Side-chain substitutions in an antibody Fv directed at a GNAT-family acetyltransferase

The target is a protein of the GNAT acetyltransferase family from Flavobacteriaceae, possibly a single domain of it. The site runs across a strand and loop near its N-terminus, a neighboring helix and the loop that follows, and parts of nearby strands and helices. Nothing here has been tested in an assay: the structures and all effects on binding are model predictions.

Target sequence: MTTTTINQFAIKGLGLRSMDKLIHFVKQLNPNKTEELLRNRLSQMLGFDNYQCFGFYKEDKLIGMIGCWTFIKIYSGKQLAIDNVIIDAHLQSKGYGTQLLNLIETWAKNNKYESIELDAYLANNRAHKFYFGRGHKILGFHMYKKLQ

Starting Fv: VH: EVKLHQSGAELVNPGASVKISCKAPGYYFLSLIIEWVKQRPGHGLEWIGEIFPINGTTNYNEKFKDKATFTADTSSNTAYMQLSSLTSDDSAVYYCAKLARGYWGQGTTVTVSS VL: DIELTQSPSSMYASLGERVTITCKASQDIYKLVNWFQQKPGKSPKTLIYHATNLADGVPSRFSGSGSGQDYSLIISSLEFEDMGIYYCLQLYSVPGTFGGGTKLELK

Structure prediction before any mutation:
């Protein structure tokens, strides 16, 4: 089994040669950033050995993406750290987020990840409800300080 | 530095197949996109295609779609390229690489005998 | 397919000389270009990745620049060990493509 597929949905690896497709989604999460800045940052991320993007597909059409880091953490072991979870805006609220997370969790379990972690902004109540409904728990607070 | 280690040189008959291996570091193998490159003497370099070990997704250069087949084995952290129906035009040095960071294997010479 | 045109195809230069090699893409490639060196009988050695980033272990006399369609590899002061063939490659599209190479020889 080389492609993770459940019920007409699939995740597939995406890299630098799919940058235009990835930027389409990243801009939706980052409307205040220039496309040039986002391309530069994503190309740097995709150059790391422990970062990967999946495209999320319905019936062979790309409808979203998810970005993931792999870490070993003292407290949690092999961890999949999710950033940049995006479903096309016009397709949101149709249960596609549930299908994407089901595929990712299945893939992560099959690859011996011990935990999945993510951060959601405090103001994003819809994300909080969604992740709590999936059994996620708060481990702590993400503390931010701008240096530049 | 990521080290990519390729299998040794091959001397093969026309019409046969050959399978070249590319072993990569295990911890991050799933996130490595393995790309394959052909180099013939006096010819430049040609990109054959890429495989995503994470789920076996492949992208082939159209020129090589009927010549090369990529696989990956996550249990051994090894990517493979099989070349089929070999002819003298397939005699070349073949590299595996992670071109995003510029990591190259040492190359595998394939010689197709007369 | 994105075509990469390298210039010059070959050149002679003296030790200590500043050398510039160019790579022109047939469309914008958004700095997704690598430069590598290949010596006779050796595997490629990456010098610059993503247009401007110096690869690990590469001397600081190498640098890269450019944007859009136009990219350059610069050797600020040529050394004897810099003989070889230099290539650009683009990472932006399928298929990946390579420049034709620039053979650098000492006078």
């Amino acid at each position: 089994m080389t492609t993770t597929t459940i019920n007409q949905f699939a995740i597939k690896g995406l890299g630098l040669r799919s940058m235009d497709k990835l930027i389409h989604f990243v801009k939706q999460l980052n409307p205040n950033k220039t496309e040039e800045l986002l391309r530069n940052r994503l190309s740097q991320m995709l150059g790391f050995d422990n970062y990967q993007c999946f495209g999320f597909y319905k019936e062979d059409k790309l409808i979203g993406m998810i970005g993931c880091w792999t870490f070993i953490k003292i407290y949690s072991g092999k961890q999949l750290a999710i950033d940049n979870v995006i479903i096309d805006a016009h397709l949101q609220s149709k249960g596609y987020g549930t299908q994407l997370l089901n595929l990712i969790e299945t893939w992560a379990k099959n690859n011996k990840y011990e935990s999945i972690e993510l951060d959601a902004y405090l103001a994003n109540n819809r994300a909080h409800k969604f992740y709590f409904g999936r059994g996620h728990k708060i481990l702590g607070f993400h503390m931010y300080k701008k240096l530049q | 530095e990521v080290k990519l280690h390729q299998s040794g040189a091959e001397l093969v008959n026309p019409g046969a197949s050959v399978k070249i291996s590319c072993k990569a570091p295990g911890y991050y193998f799933l996130s490595l996109i393995i790309e394959w490159v052909k180099q013939r003497p006096g010819h430049g370099l040609e990109w054959i295609g890429e495989i995503f070990p994470i789920n076996g997704t492949t992208n082939y250069n159209e020129k090589f779609k009927d010549k090369a087949t990529f696989t990956a084995d996550t249990s051994s952290n090894t990517a493979y390229m099989q070349l089929s129906s070999l002819t003298s035009d397939d005699s070349a040095v073949y590299y595996c690489a992670k071109l995003a960071r510029g990591y190259w294997g040492q190359g595998t010479t394939v010689t197709v005998s007369s | 397919d994105i075509e990469l045109t390298q210039s010059p195809s070959s050149m002679y230069a003296s030790l200590g000389e500043r050398v510039t090699i160019t790579c022109k893409a047939s469309q914008d490639i958004y700095k997704l270009v690598n430069w590598f060196q290949q010596k006779p009988g050796k595997s490629p050695k990456t010098l610059i990745y993503h247009a401007t980033n110096l690869a690990d272990g590469v001397p600081s006399r190498f640098s890269g620049s450019g944007s859009g369609q136009d990219y350059s590899l610069i050797i600020s002061s040529l050394e004897f060990e810099d003989m070889g063939i230099y290539y650009c490659l683009q990472l932006y599209s399928v298929p990946g493509t390579f420049g034709g190479g620039t053979k650098l020889e000492l006078k």

Residues are numbered sequentially along each chain, not by an antibody scheme. In the starting complex, target R17 forms salt bridges with heavy-chain E35 and E50 and hydrogen bonds with the backbone of light-chain CDR-L3. Target D49 pairs with heavy-chain K98, while CDR-H2 lies along target residues 11 to 15 and reaches W107. Each mutant is made from the running best and compared with it.

Light-chain Q90→D, in CDR-L3, is predicted to strengthen binding. Both residues hydrogen-bond to target R17 through their backbone, so the contacts alone do not explain the gain. A plausible reason is that aspartate adds negative charge near the arginine, even without a direct salt bridge. This mutant becomes the running best.

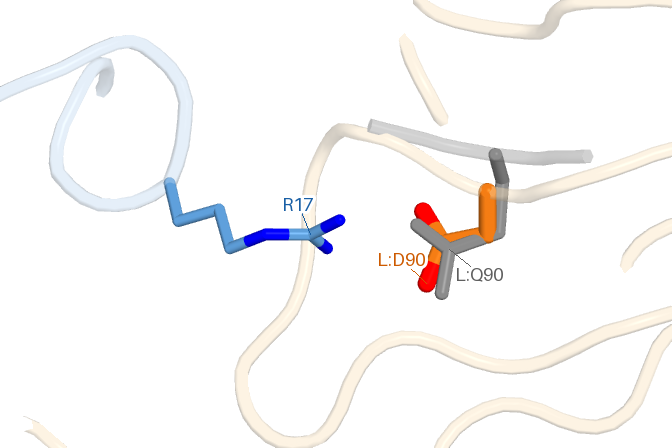
Light-chain Q90→D beside target R17, with the old side chain in gray, the new one in orange and target residues in blue. In every panel, a dashed line is a polar contact in that particular model; the discussion ignores those that don't recur across predictions.

With light-chain Y92→Q, the Fv is less likely to bind, by the model. The CDR-L3 tyrosine rests against target D20 and hydrogen-bonds to it, whereas glutamine loses both interactions and only grazes L16, R17 and R39. Heavy-chain T57 gains contact with target G13, but this apparently cannot replace a ring that holds a hydroxyl within reach of D20. Tyrosine stays.

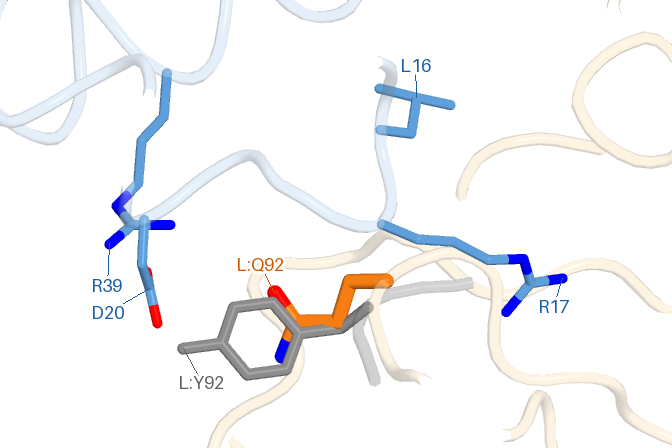
Light-chain Y92→Q with target L16, R17, D20 and R39.

Heavy-chain G56→N and L99→M together are computed to be favorable. In CDR-H2, the asparagine brushes target T2 where glycine had no stable contact; in CDR-H3, methionine is as marginal to target R17 as leucine was. The clearer changes are in CDR-H1, where Y27 meets target T70 and S31 hydrogen-bonds to target Q52. The benefit may therefore be indirect, and it cannot be assigned to either substitution. Both are carried forward.

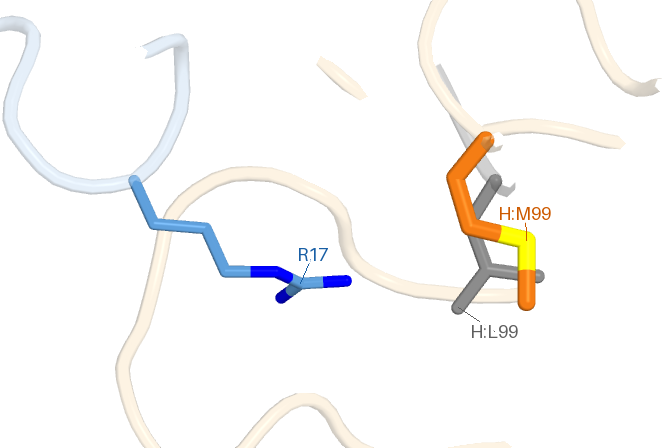
Heavy-chain L99→M beside target R17.

Heavy-chain L32→W leaves predicted binding about the same. Tryptophan lies against target D49 just as leucine does, and heavy-chain Y27 loses contact with target T70. This CDR-H1 position seems to have room for a larger ring, but the added surface finds no new partner. The running best keeps leucine.

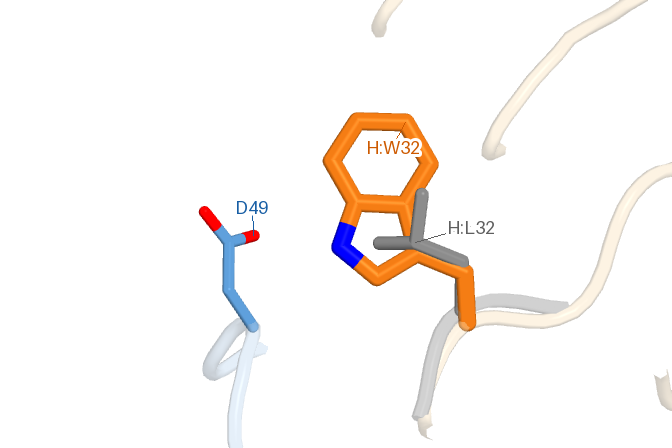
Heavy-chain L32→W beside target D49.

The substitution R101→D in the heavy chain is predicted to weaken binding. The CDR-H3 arginine contacts target G47, while the aspartate places a negative charge close to target D49. The salt bridge between heavy-chain E50 and target R17 also disappears. Repulsion from D49 is a likely cause, suggesting that acid is poorly suited to this part of the site. Arginine is retained.

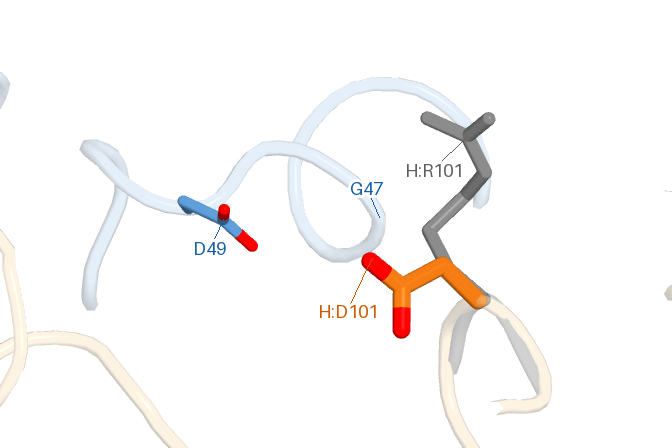
Heavy-chain R101→D with target G47 and D49.

Combining heavy-chain E35→W with light-chain H50→F is computed to be strongly unfavorable. Tryptophan gives up the glutamate's salt bridge to target R17, and light-chain D90 loses its backbone hydrogen bond to the same arginine. The CDR-L2 phenylalanine extends histidine's contact with target S43 to L16 and G47, and other binder residues also gain contacts with those two. Disruption around R17 probably outweighs this extra packing, although neither substitution is tested alone. Both are dropped.

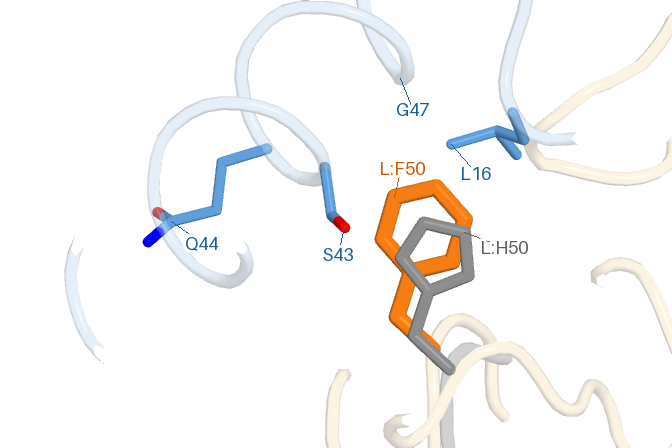
Light-chain H50→F with target L16, S43, Q44 and G47.

A mutant carrying heavy-chain F52→S and light-chain L32→V is about as likely to bind as the running best, by the model. Phenylalanine spans target G13, L14 and G15, whereas serine reaches only G13; the valine makes firmer contact with target L16 than leucine did. In the heavy chain, I54 and T57 gain contact with target K12, but I54 loses its hydrogen bond to W107, and Y27 leaves target T70 and I72. Gains and losses may cancel, and the pair is not kept.

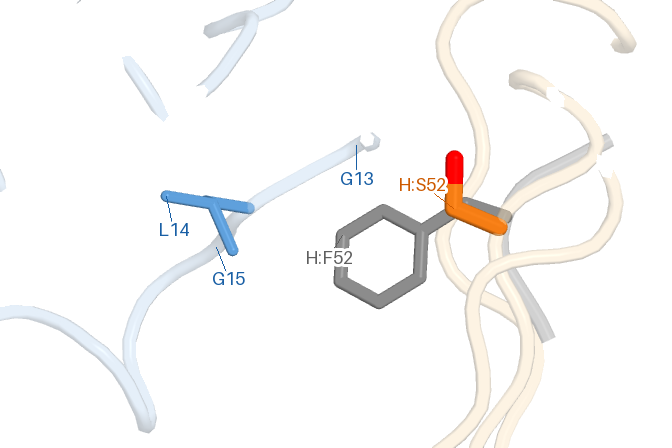
Heavy-chain F52→S with target G13, L14 and G15.

Light-chain V94→I is computed to be roughly neutral. Either branched side chain sits against target R17, and the only other change is that heavy-chain Y27 again leaves target T70. Valine seems already to supply the nonpolar contact available at this CDR-L3 position, so it remains.

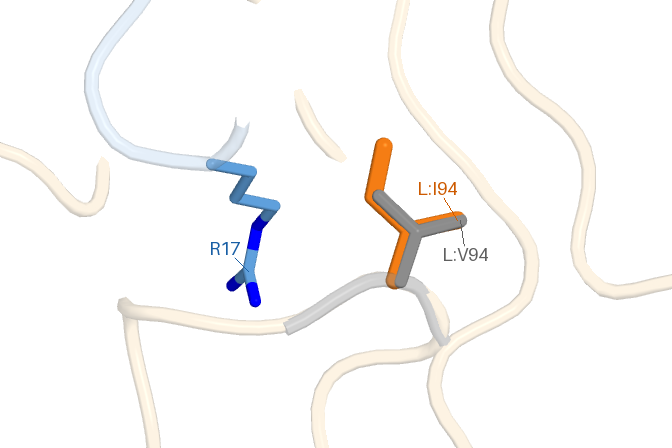
Light-chain V94→I beside target R17.

Predicted binding weakens sharply with heavy-chain Y28→W and light-chain D90→G. Tryptophan keeps tyrosine's contacts with target D49, N50 and T70 and adds F71, while glycine keeps the backbone hydrogen bond to target R17. Heavy-chain S31 loses its hydrogen bond to target Q52, but these changes hardly account for so large an effect. Removing the charge near R17 and loosening CDR-L3 could contribute, as could the bulkier ring in CDR-H1. The running best is unchanged.

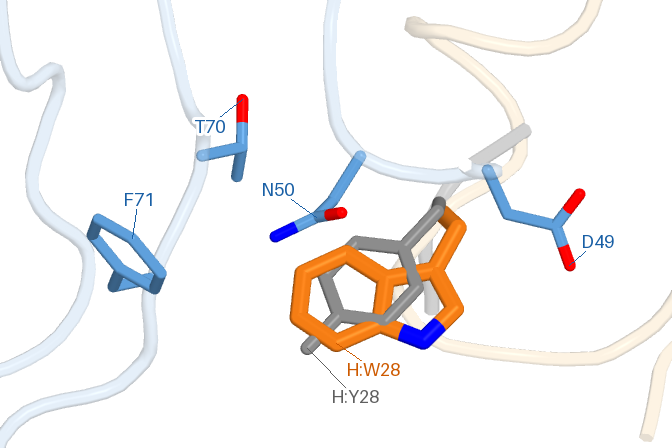
Heavy-chain Y28→W with target D49, N50, T70 and F71.

Heavy-chain N55→S with light-chain L91→H makes little difference to predicted binding. Asparagine hydrogen-bonds to the backbone of target I11; serine instead bonds to the backbone of G13, touches K12 and uses its own backbone to bond with T3. Heavy-chain N56 engages target M1, while T57 trades its hydrogen bond to target G13 for contact with K12. Histidine, like leucine, only skims target L16 and R17. CDR-H2 appears to have alternative polar arrangements of similar value, and neither substitution is adopted.

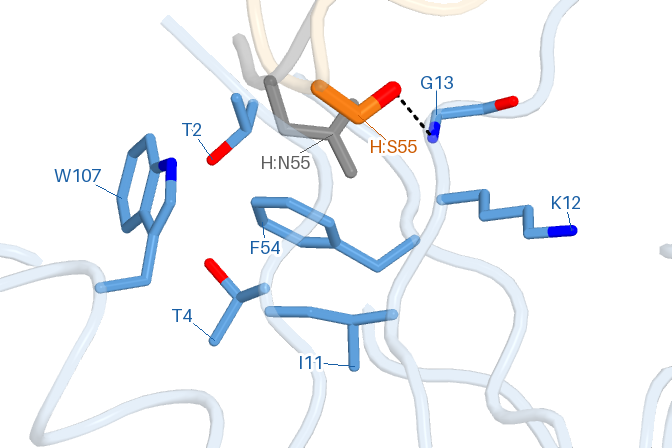
Heavy-chain N55→S with target T2, T4, I11, K12, G13, F54 and W107.

For light-chain H50→L, the computed effect is negligible. Leucine takes over histidine's contact with target S43, and heavy-chain K98 gains a hydrogen bond to the backbone of target F48. The contact with this helix thus seems not to depend on histidine's polar ring. The running best retains histidine.

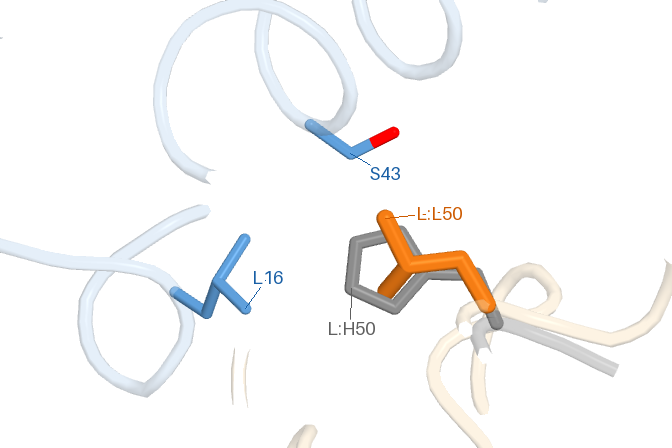
Light-chain H50→L with target L16 and S43.

The heavy-chain pair F52→L and N55→D is predicted neither to strengthen nor to weaken binding appreciably. Leucine covers target G13 and L14, and heavy-chain I33 picks up the contact with G15. Aspartate hydrogen-bonds to the backbone of target G13 in place of I11, while heavy-chain T57 loses its own bond to G13 and touches K12. Light-chain L32 also meets target L16. Neighbors again seem to share out the contacts without net gain, and the pair is set aside.

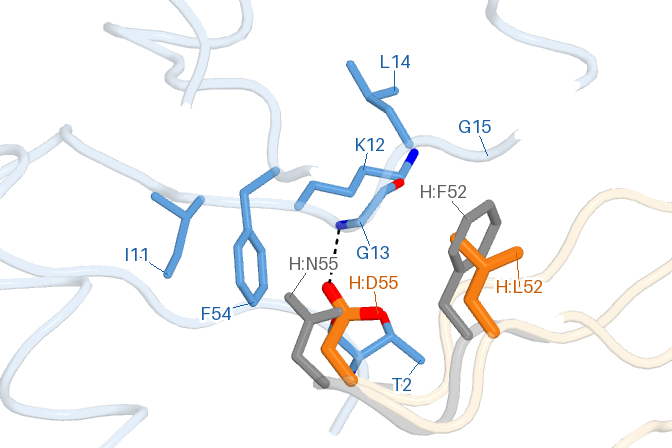
Heavy-chain F52→L and N55→D with target T2, I11, K12, G13, L14, G15 and F54.

By the model, heavy-chain I54→M makes the Fv more likely to bind. Methionine preserves isoleucine's contacts with target F54 and W107, including the hydrogen bond from its backbone to W107, and also reaches G13. Its longer, unbranched side chain may fit this aromatic patch more closely. Elsewhere, heavy-chain V2 meets target D49 and Y27 leaves target T70, a contact that appears dispensable. This mutant is the new running best.

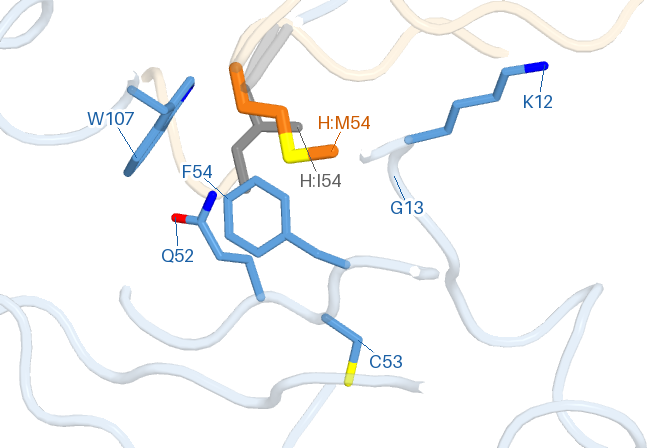
Heavy-chain I54→M with target K12, G13, Q52, C53, F54 and W107.

Heavy-chain Y28→L together with light-chain L91→W is much less likely to bind, by the model. Beforehand, the tyrosine lies across target D49, N50 and T70, and the light-chain leucine sits at the edge of target L16 and R17. The mutant cannot be placed reliably on the target, so its contacts are unknown. Loss of the tyrosine's broad surface or crowding near R17 could be responsible. Neither substitution is kept.

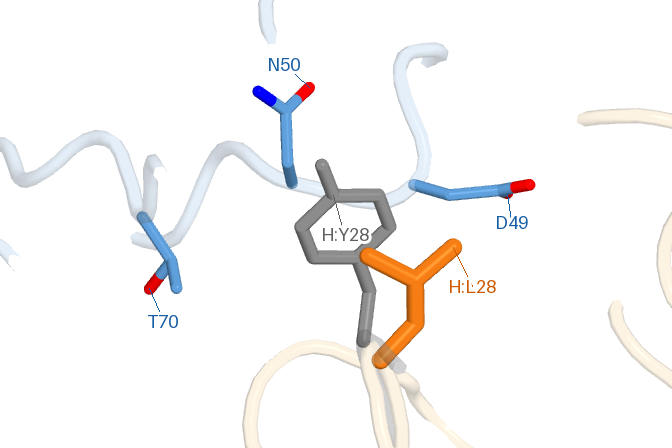
Heavy-chain Y28→L with target D49, N50 and T70.

The light-chain substitutions D90→Q and L91→Y are predicted to weaken binding greatly. Glutamine, the starting residue, now lacks the backbone hydrogen bond to target R17. Tyrosine presses against target L16, which leucine only skimmed, and heavy-chain M54 gains contact with target Q52. Since glutamine makes that hydrogen bond in the starting Fv, the larger neighbor may be displacing CDR-L3, compounding the loss of charge. Aspartate and leucine remain.

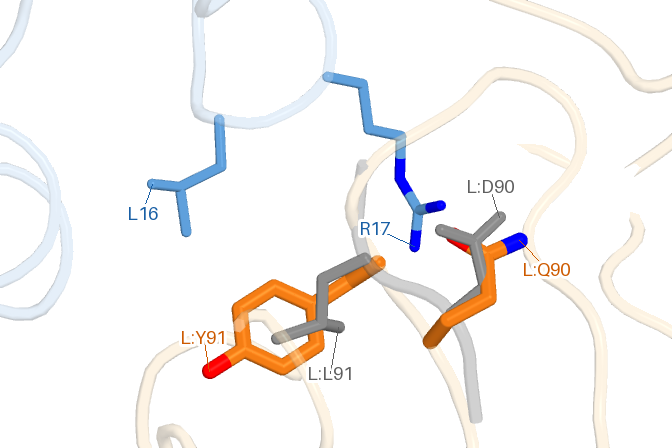
Light-chain D90→Q and L91→Y with target L16 and R17.

Heavy-chain A100→N is computed to have no clear effect. The CDR-H3 alanine has only fleeting contact with target L16, L46 and G47, whereas asparagine settles against L16 and hydrogen-bonds to the backbone of L46. Heavy-chain T57 gains contact with target K12, and V2 leaves target D49. The new bond may merely repay the cost of taking an amide out of water. Alanine is retained.

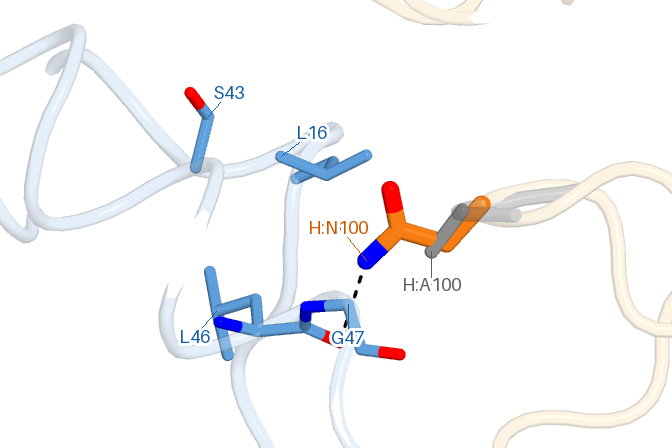
Heavy-chain A100→N with target L16, S43, L46 and G47.

The best design overall carries light-chain Q90→D and heavy-chain I54→M, G56→N and L99→M. It is predicted to be far more likely to bind than the starting Fv, and its interface is modelled with confidence.

Final Fv: VH: EVKLHQSGAELVNPGASVKISCKAPGYYFLSLIIEWVKQRPGHGLEWIGEIFPMNNTTNYNEKFKDKATFTADTSSNTAYMQLSSLTSDDSAVYYCAKMARGYWGQGTTVTVSS VL: DIELTQSPSSMYASLGERVTITCKASQDIYKLVNWFQQKPGKSPKTLIYHATNLADGVPSRFSGSGSGQDYSLIISSLEFEDMGIYYCLDLYSVPGTFGGGTKLELK

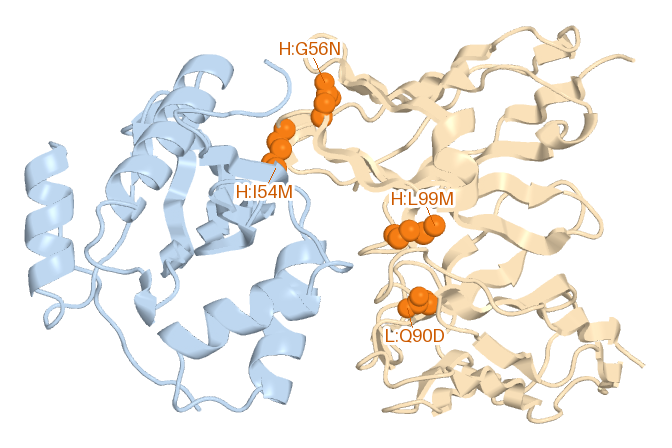
The whole final complex, with the target in pale blue, the binder in pale orange and side chains that differ from the start as orange spheres.

The predictions favor a binder that surrounds target R17 with acidic side chains, at heavy-chain 35 and light-chain 90, while preserving hydrogen bonds from the CDR-L3 backbone. Near target D49 they favor basic residues, with heavy-chain K98 forming the salt bridge and R101 preferred over aspartate. Target D20 is better served by tyrosine than by glutamine at light-chain 92, and the patch at target F54 and W107 suits a flexible hydrophobic residue, methionine, at heavy-chain 54. Heavy-chain N56 and M99 are supported only as a pair. Heavy-chain Y28 is best left in place, although its replacements are seen only alongside other substitutions.

There is more latitude at heavy-chain 32, 52, 55 and 100 and light-chain 32, 50 and 94, where alternatives appear in mutants with little predicted change. The predictions argue against acid beside target D49 and, with less certainty because the evidence comes from paired substitutions, against removing acid near R17 or placing tryptophan or tyrosine at light-chain 91. Extra contacts alone are a poor guide, since several mutants gain them with no computed benefit.